Nanobody variants against a bacterial DNA invertase

Target, bacterial DNA invertase (possibly a single domain): MLAALYARVSTLRQENEETIENQIMAIKDFAKEKGLTIVKQYLDDGWSGTILVRPALDELRIDAKKQIWDAAVIYDPDRLSRKYSYQELVIDELTEARIQVLFVTTPPPEDDSDRLL

Starting nanobody (both chains are numbered sequentially, with no antibody scheme): QVQLVESGGGVVQPGRSLRLSCAASGSVSSIHLMGWYRQAPGKQRELVASIRIMFGWTNYADSVKGRFTISRDNSKNTMYLQMNSLKPEDTAVYYCYANAVVYDSSGEASTEDYWGQGTQVTVSS

Co-folded model of the target and the binder:
């Protein structure tokens, strides 16, 4: 199963924000445990989670429609966006493209179909 | 390295059919996804159809669903696009596309895109 990695940090160091390196490492460890092959990294270093238009997230959304990977692995929902409406928009868009969305910090449910966060 | 060669383009009347072919050569075992993109004058290149090599799963742009069919002949490493009920809006250069999984010396995976040179399809009276 092929996967994309997405990570994001803001321009200013935030209390309790995981560094981009720690997010990458945690996502890679998670993918290894789940038998996923990370084939592309999408990194928004220095971008606010309140803004939807970001270079790497934009590329990820385009590539999802190309079907070049099967899952997107993200550290937590806040890395995707700090605004719930943007989180929901992106998750719905990926799900419509048949992309599984996985969060490292959210324990998987008893089956993998319940991953709305 | 992967090479892609398209054929089958041409000029046809509305309502008629064309079949595009794309032959893949080189490191073809690394290809996991093949497809067709098109670009009309003054527009951006857009996905038309794609096929997953292992399971044969297909994906189509909404504008072509029910009219176009993507298929593949595994024995010849050749992909096809059957285009039925052609409309003037289908006029474009059609590009064969492949995505391959590659591994570096440390065993890290990535993907690479490969493109054909394109074939013109013109639908006009």
């Amino acid at each position: 199963m092929l996967a994309a990695l997405y990570a994001r940090v803001s321009t200013l160091r935030q209390e309790n924000e995981e560094t981009i390196e720690n997010q990458i490492m945690a996502i890679k460890d998670f993918a290894k445990e789940k038998g996923l092959t990370i084939v592309k990294q999408y990194l928004d270093d220095g971008w606010s989670g309140t803004i939807l238009v970001r270079p790497a997230l934009d590329e990820l959304r385009i590539d999802a429609k190309k079907q070049i990977w099967d899952a997107a692995v993200i550290y937590d929902p806040d890395r995707l966006s700090r605004k719930y409406s943007y989180q929901e928009l992106v998750i719905d868009e990926l799900t419509e493209a048949r992309i599984q969305v996985l969060f490292v910090t959210t324990p998987p449910p008893e089956d993998d179909s319940d991953r709305l966060l | 390295q992967v090479q892609l060669v398209e054929s089958g383009g041409g000029v046809v009347q509305p309502g008629r059919s064309l079949r595009l072919s794309c032959a893949a050569s080189g490191s073809v075992s690394s290809i996991h996804l093949m497809g067709w993109y098109r670009q009309a004058p003054g527009k951006q290149r857009e996905l038309v159809a794609s096929i997953r090599i292992m399971f044969g799963w297909t994906n189509y742009a909404d504008s072509v669903k029910g009219r176009f069919t993507i298929s593949r002949d595994n024995s010849k490493n050749t992909m096809y696009l059957q285009m039925n009920s052609l409309k003037p809006e289908d006029t474009a250069v059609y590009y064969c596309y492949a995505n391959a999984v590659v591994y570096d010396s440390s065993g890290e995976a990535s993907t690479e895109d490969y493109w054909g040179q394109g074939t013109q399809v013109t639908v006009s009276s």

Nothing here was measured: the structures were computed, and each effect on binding is a prediction drawn from the modelled interface.

Variant 1. T111R ranked far lower than the starting design, which remained the reference. Thr111, in CDR3, had rested against the target's Val39 and shared a backbone-to-backbone hydrogen bond with it. With arginine, the nanobody could not be placed reliably. A long, charged side chain was probably a poor partner for this nonpolar spot.

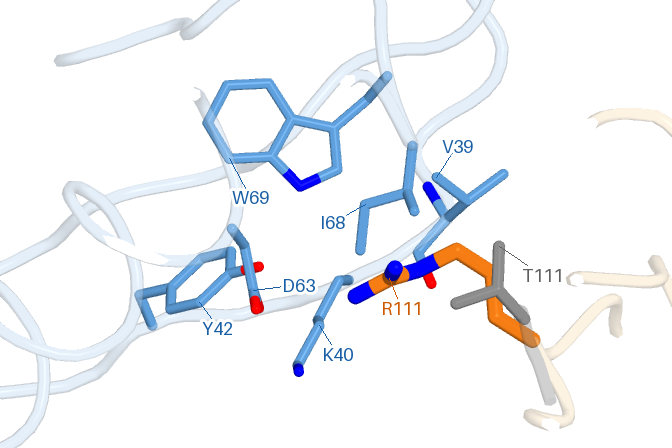
T111R laid onto the earlier design's pose near target Val39 and Ile68, with the old side chain gray, the new one orange and target residues blue. Here and below, any dashes link polar atoms that lie close in one sampled model; a bond that most other predictions lack is treated as absent in the text.

Variant 2. R52P, Y103H and S110R together were computed to be unfavorable. Arg52 in CDR2 had formed a salt bridge with target Asp70 and a hydrogen bond to the backbone of target Gln67, while Tyr103 and Ser110 in CDR3 only grazed the target. The variant's binding mode was uncertain. Proline can make neither of the arginine's bonds, a plausible cost, though the edits were not separated.

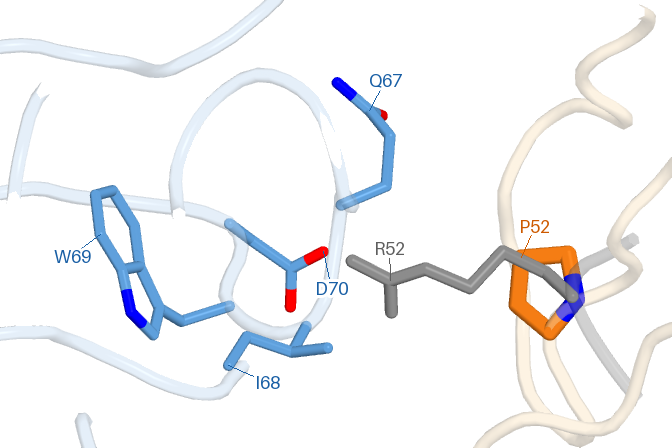
R52P beside target Gln67 and Asp70.

Variant 3. V101W ranked far below the reference. Val101 in CDR3 had lain against Leu2, on a strand of the target, and the tryptophan version found no dependable pose. Both side chains are hydrophobic, so the likelier problem was the bulk of the indole ring.

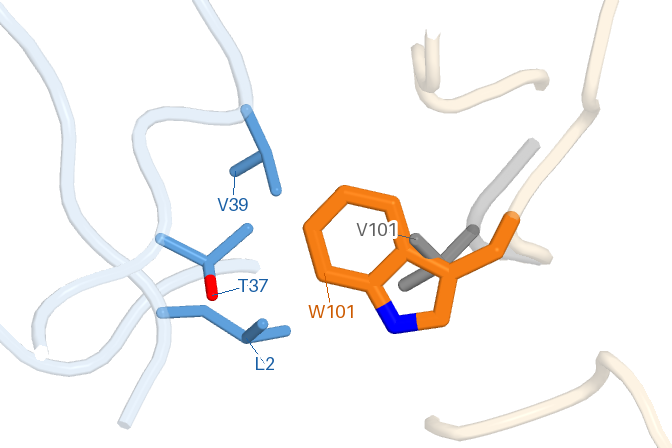
V101W laid onto the earlier design's pose, with target Leu2, Thr37 and Val39.

Variant 4. S110R with T111L ranked higher and became the reference. Leu111 lacked the threonine's backbone bond but packed against both Val39 and Ile68 of the target, while Arg110, like the serine, only brushed Val39. Elsewhere in the binder, Asn59 gained a hydrogen bond to the backbone of target Lys65, and Leu33 left target Ile68. Wider hydrophobic coverage by the leucine may have helped, but neither edit was tested alone.

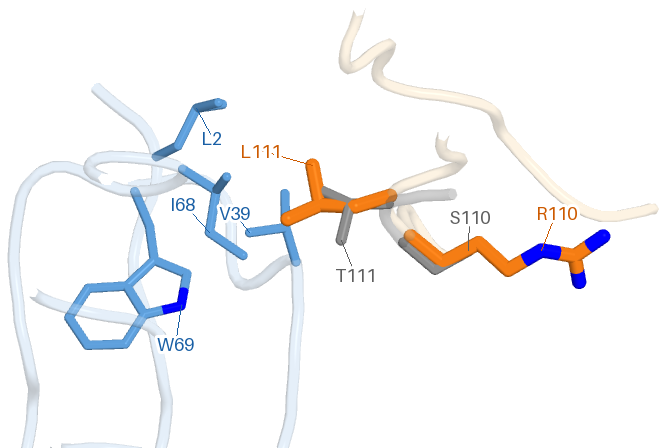
T111L and S110R with target Leu2, Val39 and Ile68.

Variant 5. The pair R110G and L111H was computed to be strongly unfavorable, and no reliable complex emerged. Histidine put a polar ring where leucine had covered target Val39 and Ile68. Arg110 had made little contact, but glycine may have loosened CDR3, so either edit could have contributed.

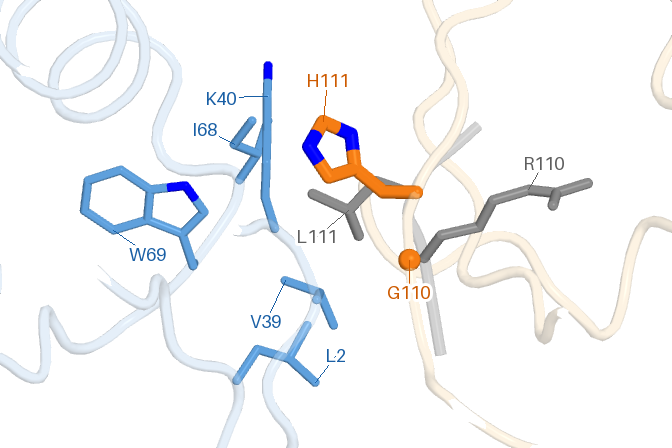
L111H and R110G near target Val39 and Ile68.

Variant 6. N59P with L111V ranked about level with the reference and was not carried forward. Pro59 in CDR2 lost the asparagine's hydrogen bond to the backbone of target Lys65. Val111, branched much like the original threonine, regained the backbone bond with target Val39 and kept packing there, but fell short of Ile68. The gain and losses may have offset each other, and a smaller aliphatic residue appeared acceptable at 111.

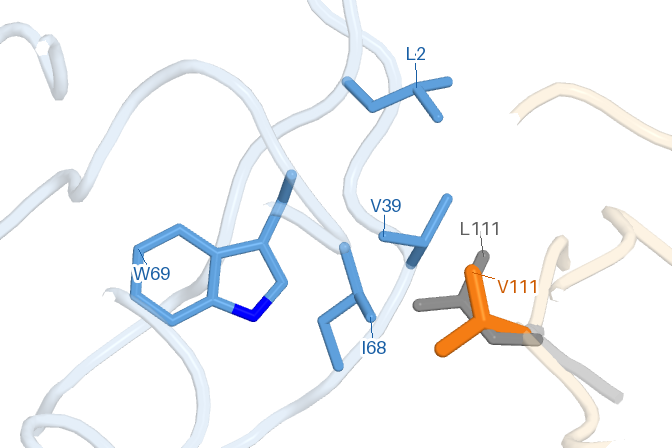
L111V with target Val39 and Ile68.

Variant 7. Combining F55R, N99L and L111V gave a far lower rank. Phe55 in CDR2 had been at the fringe of target Asp70, Asn99 in CDR3 had packed against target Ile68, and Leu111 had spanned target Val39 and Ile68. The variant had no settled pose. Because Val111 had been tolerated in variant 6, suspicion fell more on the other edits or on the combination.

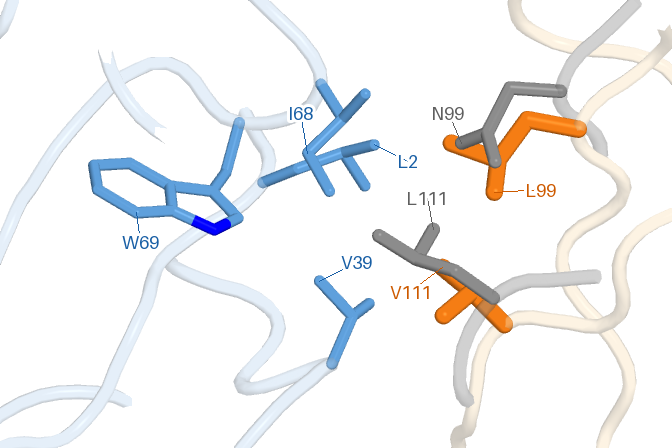
L111V and N99L near target Leu2, Val39 and Ile68.

Variant 8. L33W was computed to be unfavorable. In the reference, Leu33 of CDR1 leaned on target Gln67. With tryptophan, the nanobody's position became uncertain. The larger ring may not have fitted among these particular neighbors, though there were no new contacts to confirm that.

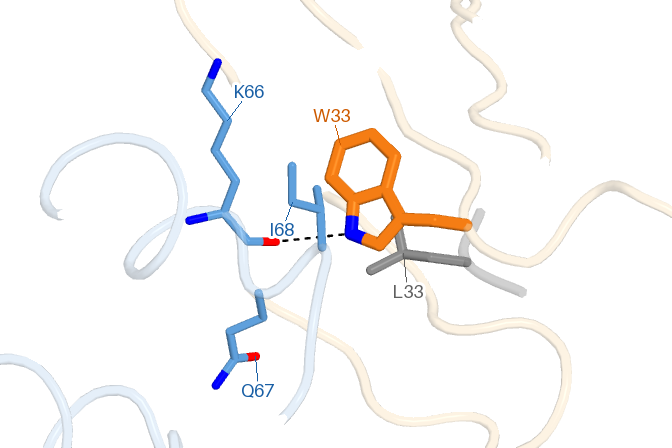
L33W beside target Lys66, Gln67 and Ile68.

Variant 9. F55R, V101R and Y103F together ranked much lower. Phe55 and Tyr103 had only skimmed target Asp70 and Thr37, respectively, whereas Val101 had packed against target Leu2. No trustworthy pose remained. A charged arginine facing leucine was a likely mismatch, and after variant 3 it again suggested limited room at 101, although the other edits may have shared the blame.

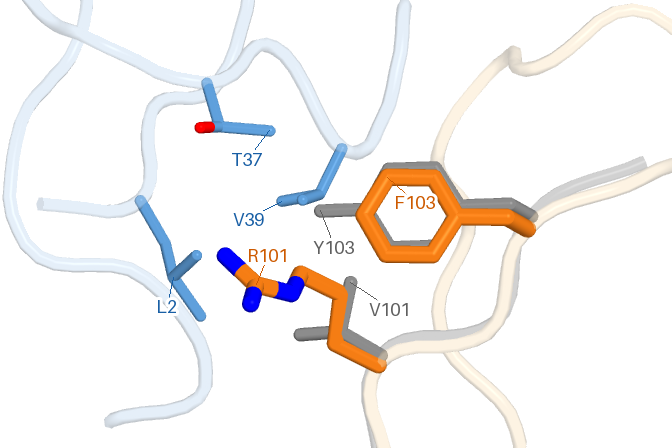
V101R and Y103F with target Leu2, Thr37 and Val39.

Variant 10. R52F plus N59M was computed to be highly unfavorable. These CDR2 edits took away the side chains that had formed the salt bridge to target Asp70 and the hydrogen bond to the backbone of target Lys65, and the complex was poorly defined. Since the Asn59 bond had been expendable in variant 6, a nonpolar ring facing the aspartate seemed the likelier cause.

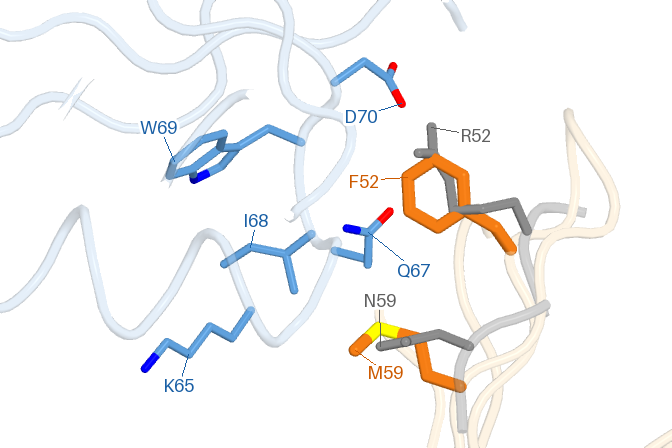
R52F and N59M near target Lys65, Gln67 and Asp70.

Variant 11. With F55W, N99R and R110G, the design ranked far lower and lacked a convincing pose. Of the replaced residues, only Asn99 had made a substantial contact, against target Ile68. Arginine there would bring charge to a hydrophobic side chain, but the larger ring at 55 and the flexible glycine at 110 could also have mattered.

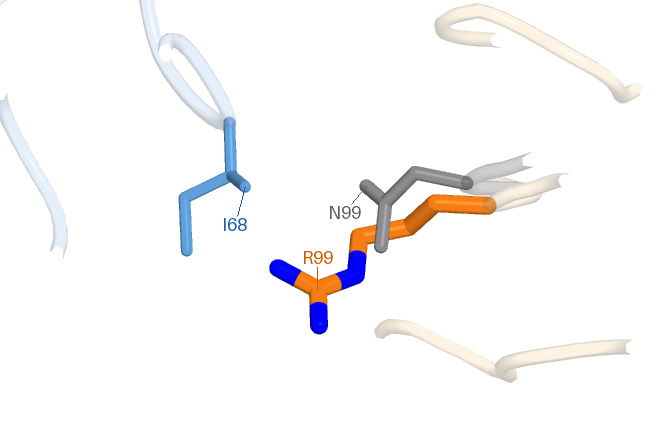
N99R beside target Ile68.

Variant 12. R52P, N59D and A109F ranked below the reference, with no secure placement on the target. Proline again ruled out the salt bridge to target Asp70, and aspartate lacks the amide that could donate to the backbone of target Lys65. Phenylalanine added bulk in CDR3 where Ala109 had lightly met the target loop from Thr37 to Val39. The individual effects could not be told apart.

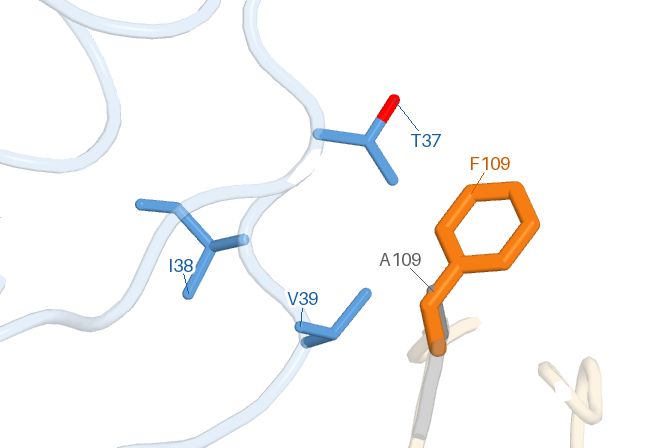
A109F along target Thr37, Ile38 and Val39.

Variant 13. V28T, R52N and N99I were computed to be favorable together, and this variant became the reference. Asn52 replaced the salt bridge to target Asp70 with a hydrogen bond, so a positive charge was evidently not required. Ile99 kept the packing against target Ile68, now with a fully nonpolar side chain. Position 28 in CDR1 had no lasting contact before or after. The binder's His32 traded its packing on target Ile68 for a hydrogen bond to Asp70, and its Phe55 settled against target Met1. A shorter polar residue at 52 and a better hydrophobic match at 99 were both plausible contributors.

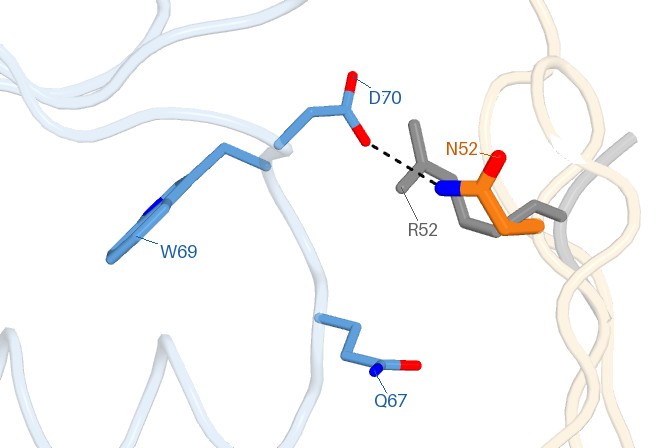
R52N with target Gln67, Trp69 and Asp70.

Variant 14. T58Y left the rank essentially unchanged and was not kept. Thr58 in CDR2 had made only glancing contact with target Arg98, and the tyrosine made no consistent contact. The position seemed too peripheral for an added ring to matter.

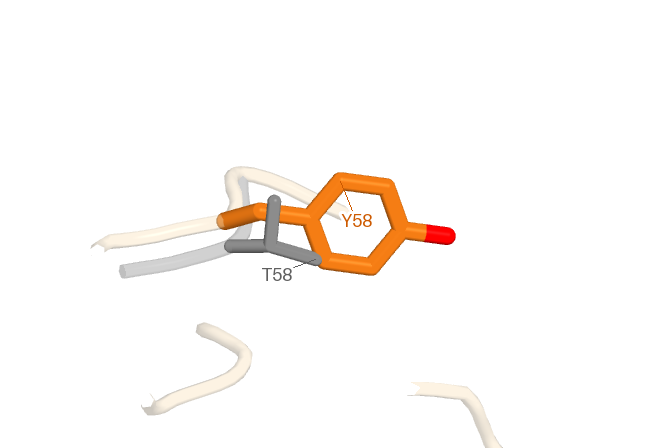
T58Y, with no target residue close enough to be drawn.

Variant 15. N52R with M54K ranked lower. Arg52 restored the salt bridge to target Asp70, but Lys54 lost the packing that Met54, also in CDR2, had made against target Met1. The binder's Phe55 left Met1 too, and its His32 switched its hydrogen bond from target Asp70 to the backbone of Ile68. The salt bridge apparently did not make up for the lost nonpolar contact, though neither edit was isolated.

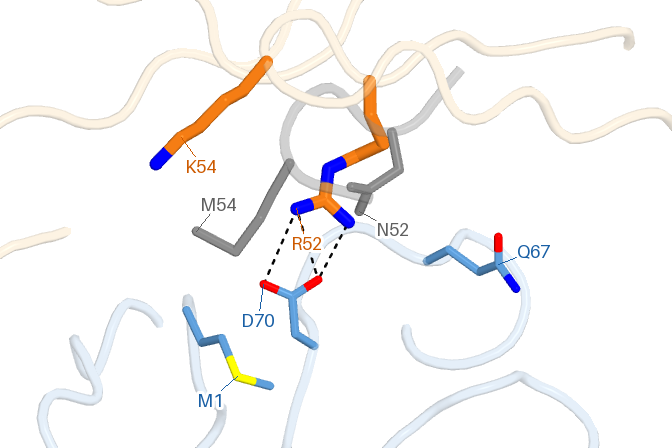
N52R and M54K with target Met1, Gln67 and Asp70.

Variant 16. H32I on its own was computed to be strongly unfavorable. His32 in CDR1 had both packed against target Leu2 and hydrogen bonded to Asp70. Isoleucine packed against Leu2 and Ile68 but offered no polar group. The binder's Asn52 moved from target Asp70 to the backbone of Gln67, and its Phe55 lost target Met1. New packing, of binder Trp57 on target Gln67 and binder Val101 on target Val39, did not compensate. This site, where nonpolar and polar target groups meet, seemed to suit a ring that can also hydrogen bond.

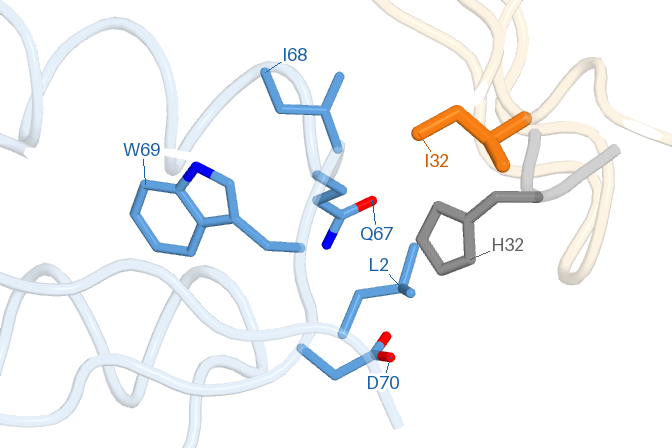
H32I among target Leu2, Ile68 and Asp70.

Variant 17. L111F ranked far lower. Leucine had fitted against target Val39 and Ile68, whereas phenylalanine left the docking uncertain. As threonine, valine and leucine had all been accommodated here, the rigid aromatic ring was probably too large or the wrong shape, despite being hydrophobic.

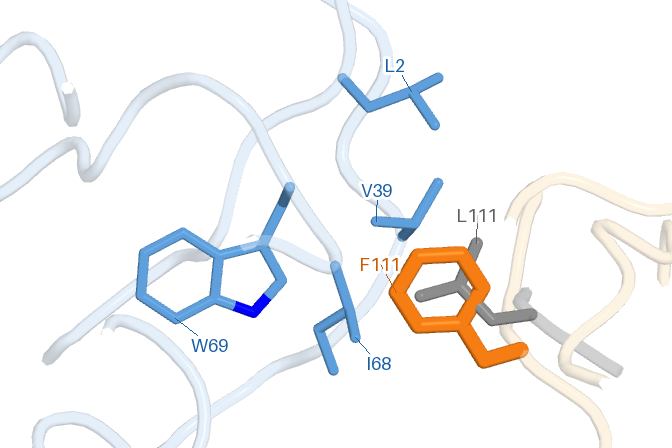
L111F near target Leu2, Val39 and Ile68.

Variant 18. L33W ranked higher and was kept. Leu33 had by now only grazed target Lys66 and Gln67, while Trp33 hydrogen bonded to the backbone of Lys66 and packed against Ile68. The binder's framework Leu47 came to rest on target Lys66, and its His32 and Asn52 gained bonds to the backbones of target Ile68 and Gln67, respectively. In exchange, the binder lost the contacts of His32 with target Asp70, Phe55 with target Met1 and Leu111 with target Ile68. The same edit had been unfavorable in variant 8, so its value depended on V28T, R52N or N99I. The shorter residue at 52 may have made room for the indole, but that was not tested separately.

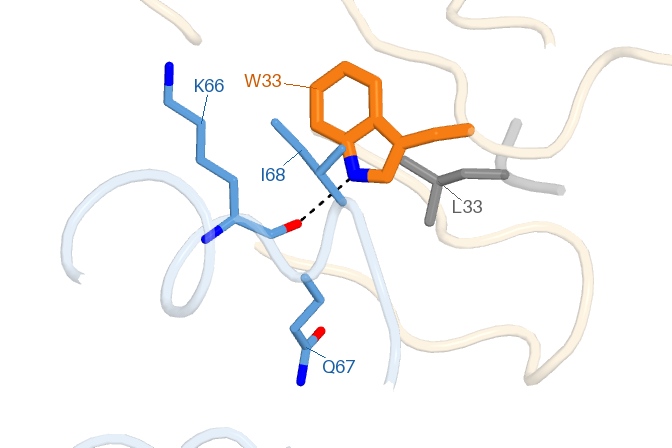
L33W with target Lys66, Gln67 and Ile68.

Variant 18 was the best design overall, carrying V28T, L33W, R52N, N99I, S110R and T111L. It ranked far higher than the start, and its predicted interface was of moderate confidence.

Final sequence: QVQLVESGGGVVQPGRSLRLSCAASGSTSSIHWMGWYRQAPGKQRELVASINIMFGWTNYADSVKGRFTISRDNSKNTMYLQMNSLKPEDTAVYYCYAIAVVYDSSGEARLEDYWGQGTQVTVSS

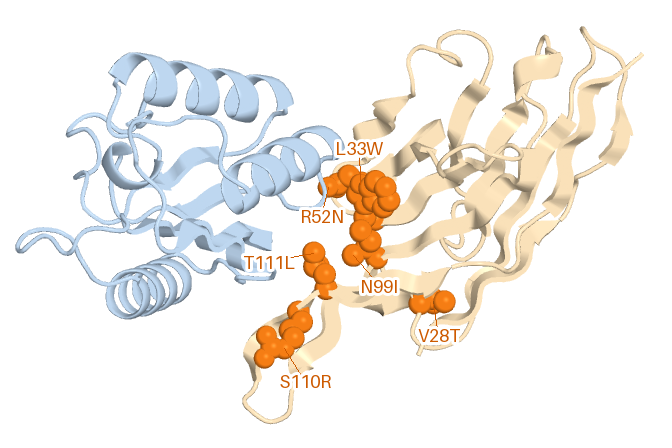
The whole final complex, with the target pale blue, the binder pale orange and the side chains that differ from the start as orange spheres.

The predictions favored a binder that covered the target's hydrophobic Leu2, Val39 and Ile68 with moderately sized aliphatic side chains: Val101 on Leu2 and Val39, Leu111 on Val39 and Ile99 on Ile68. They also favored hydrogen bonds to the target backbone from Lys66 to Ile68, supplied by the binder's Trp33, Asn52 and His32, with both rings packing as well. Around these, binder Leu47 met target Lys66, Phe55 met target Asp70, Trp57 met target Gln67 and Arg98, and Asn59 hydrogen bonded to target Gln67. Binder Glu108 formed a salt bridge with target Lys28 at both start and finish, but was never varied.

The clearest things to avoid in the binder, by these predictions, were tryptophan at 101, arginine or phenylalanine at 111, and isoleucine in place of His32. Proline or phenylalanine at 52, lysine at 54 and arginine at 99 or 101 were also disfavored, though only in combination with other edits. A salt bridge to target Asp70 was dispensable, and tryptophan at 33 was favored only alongside Thr28, Asn52 and Ile99.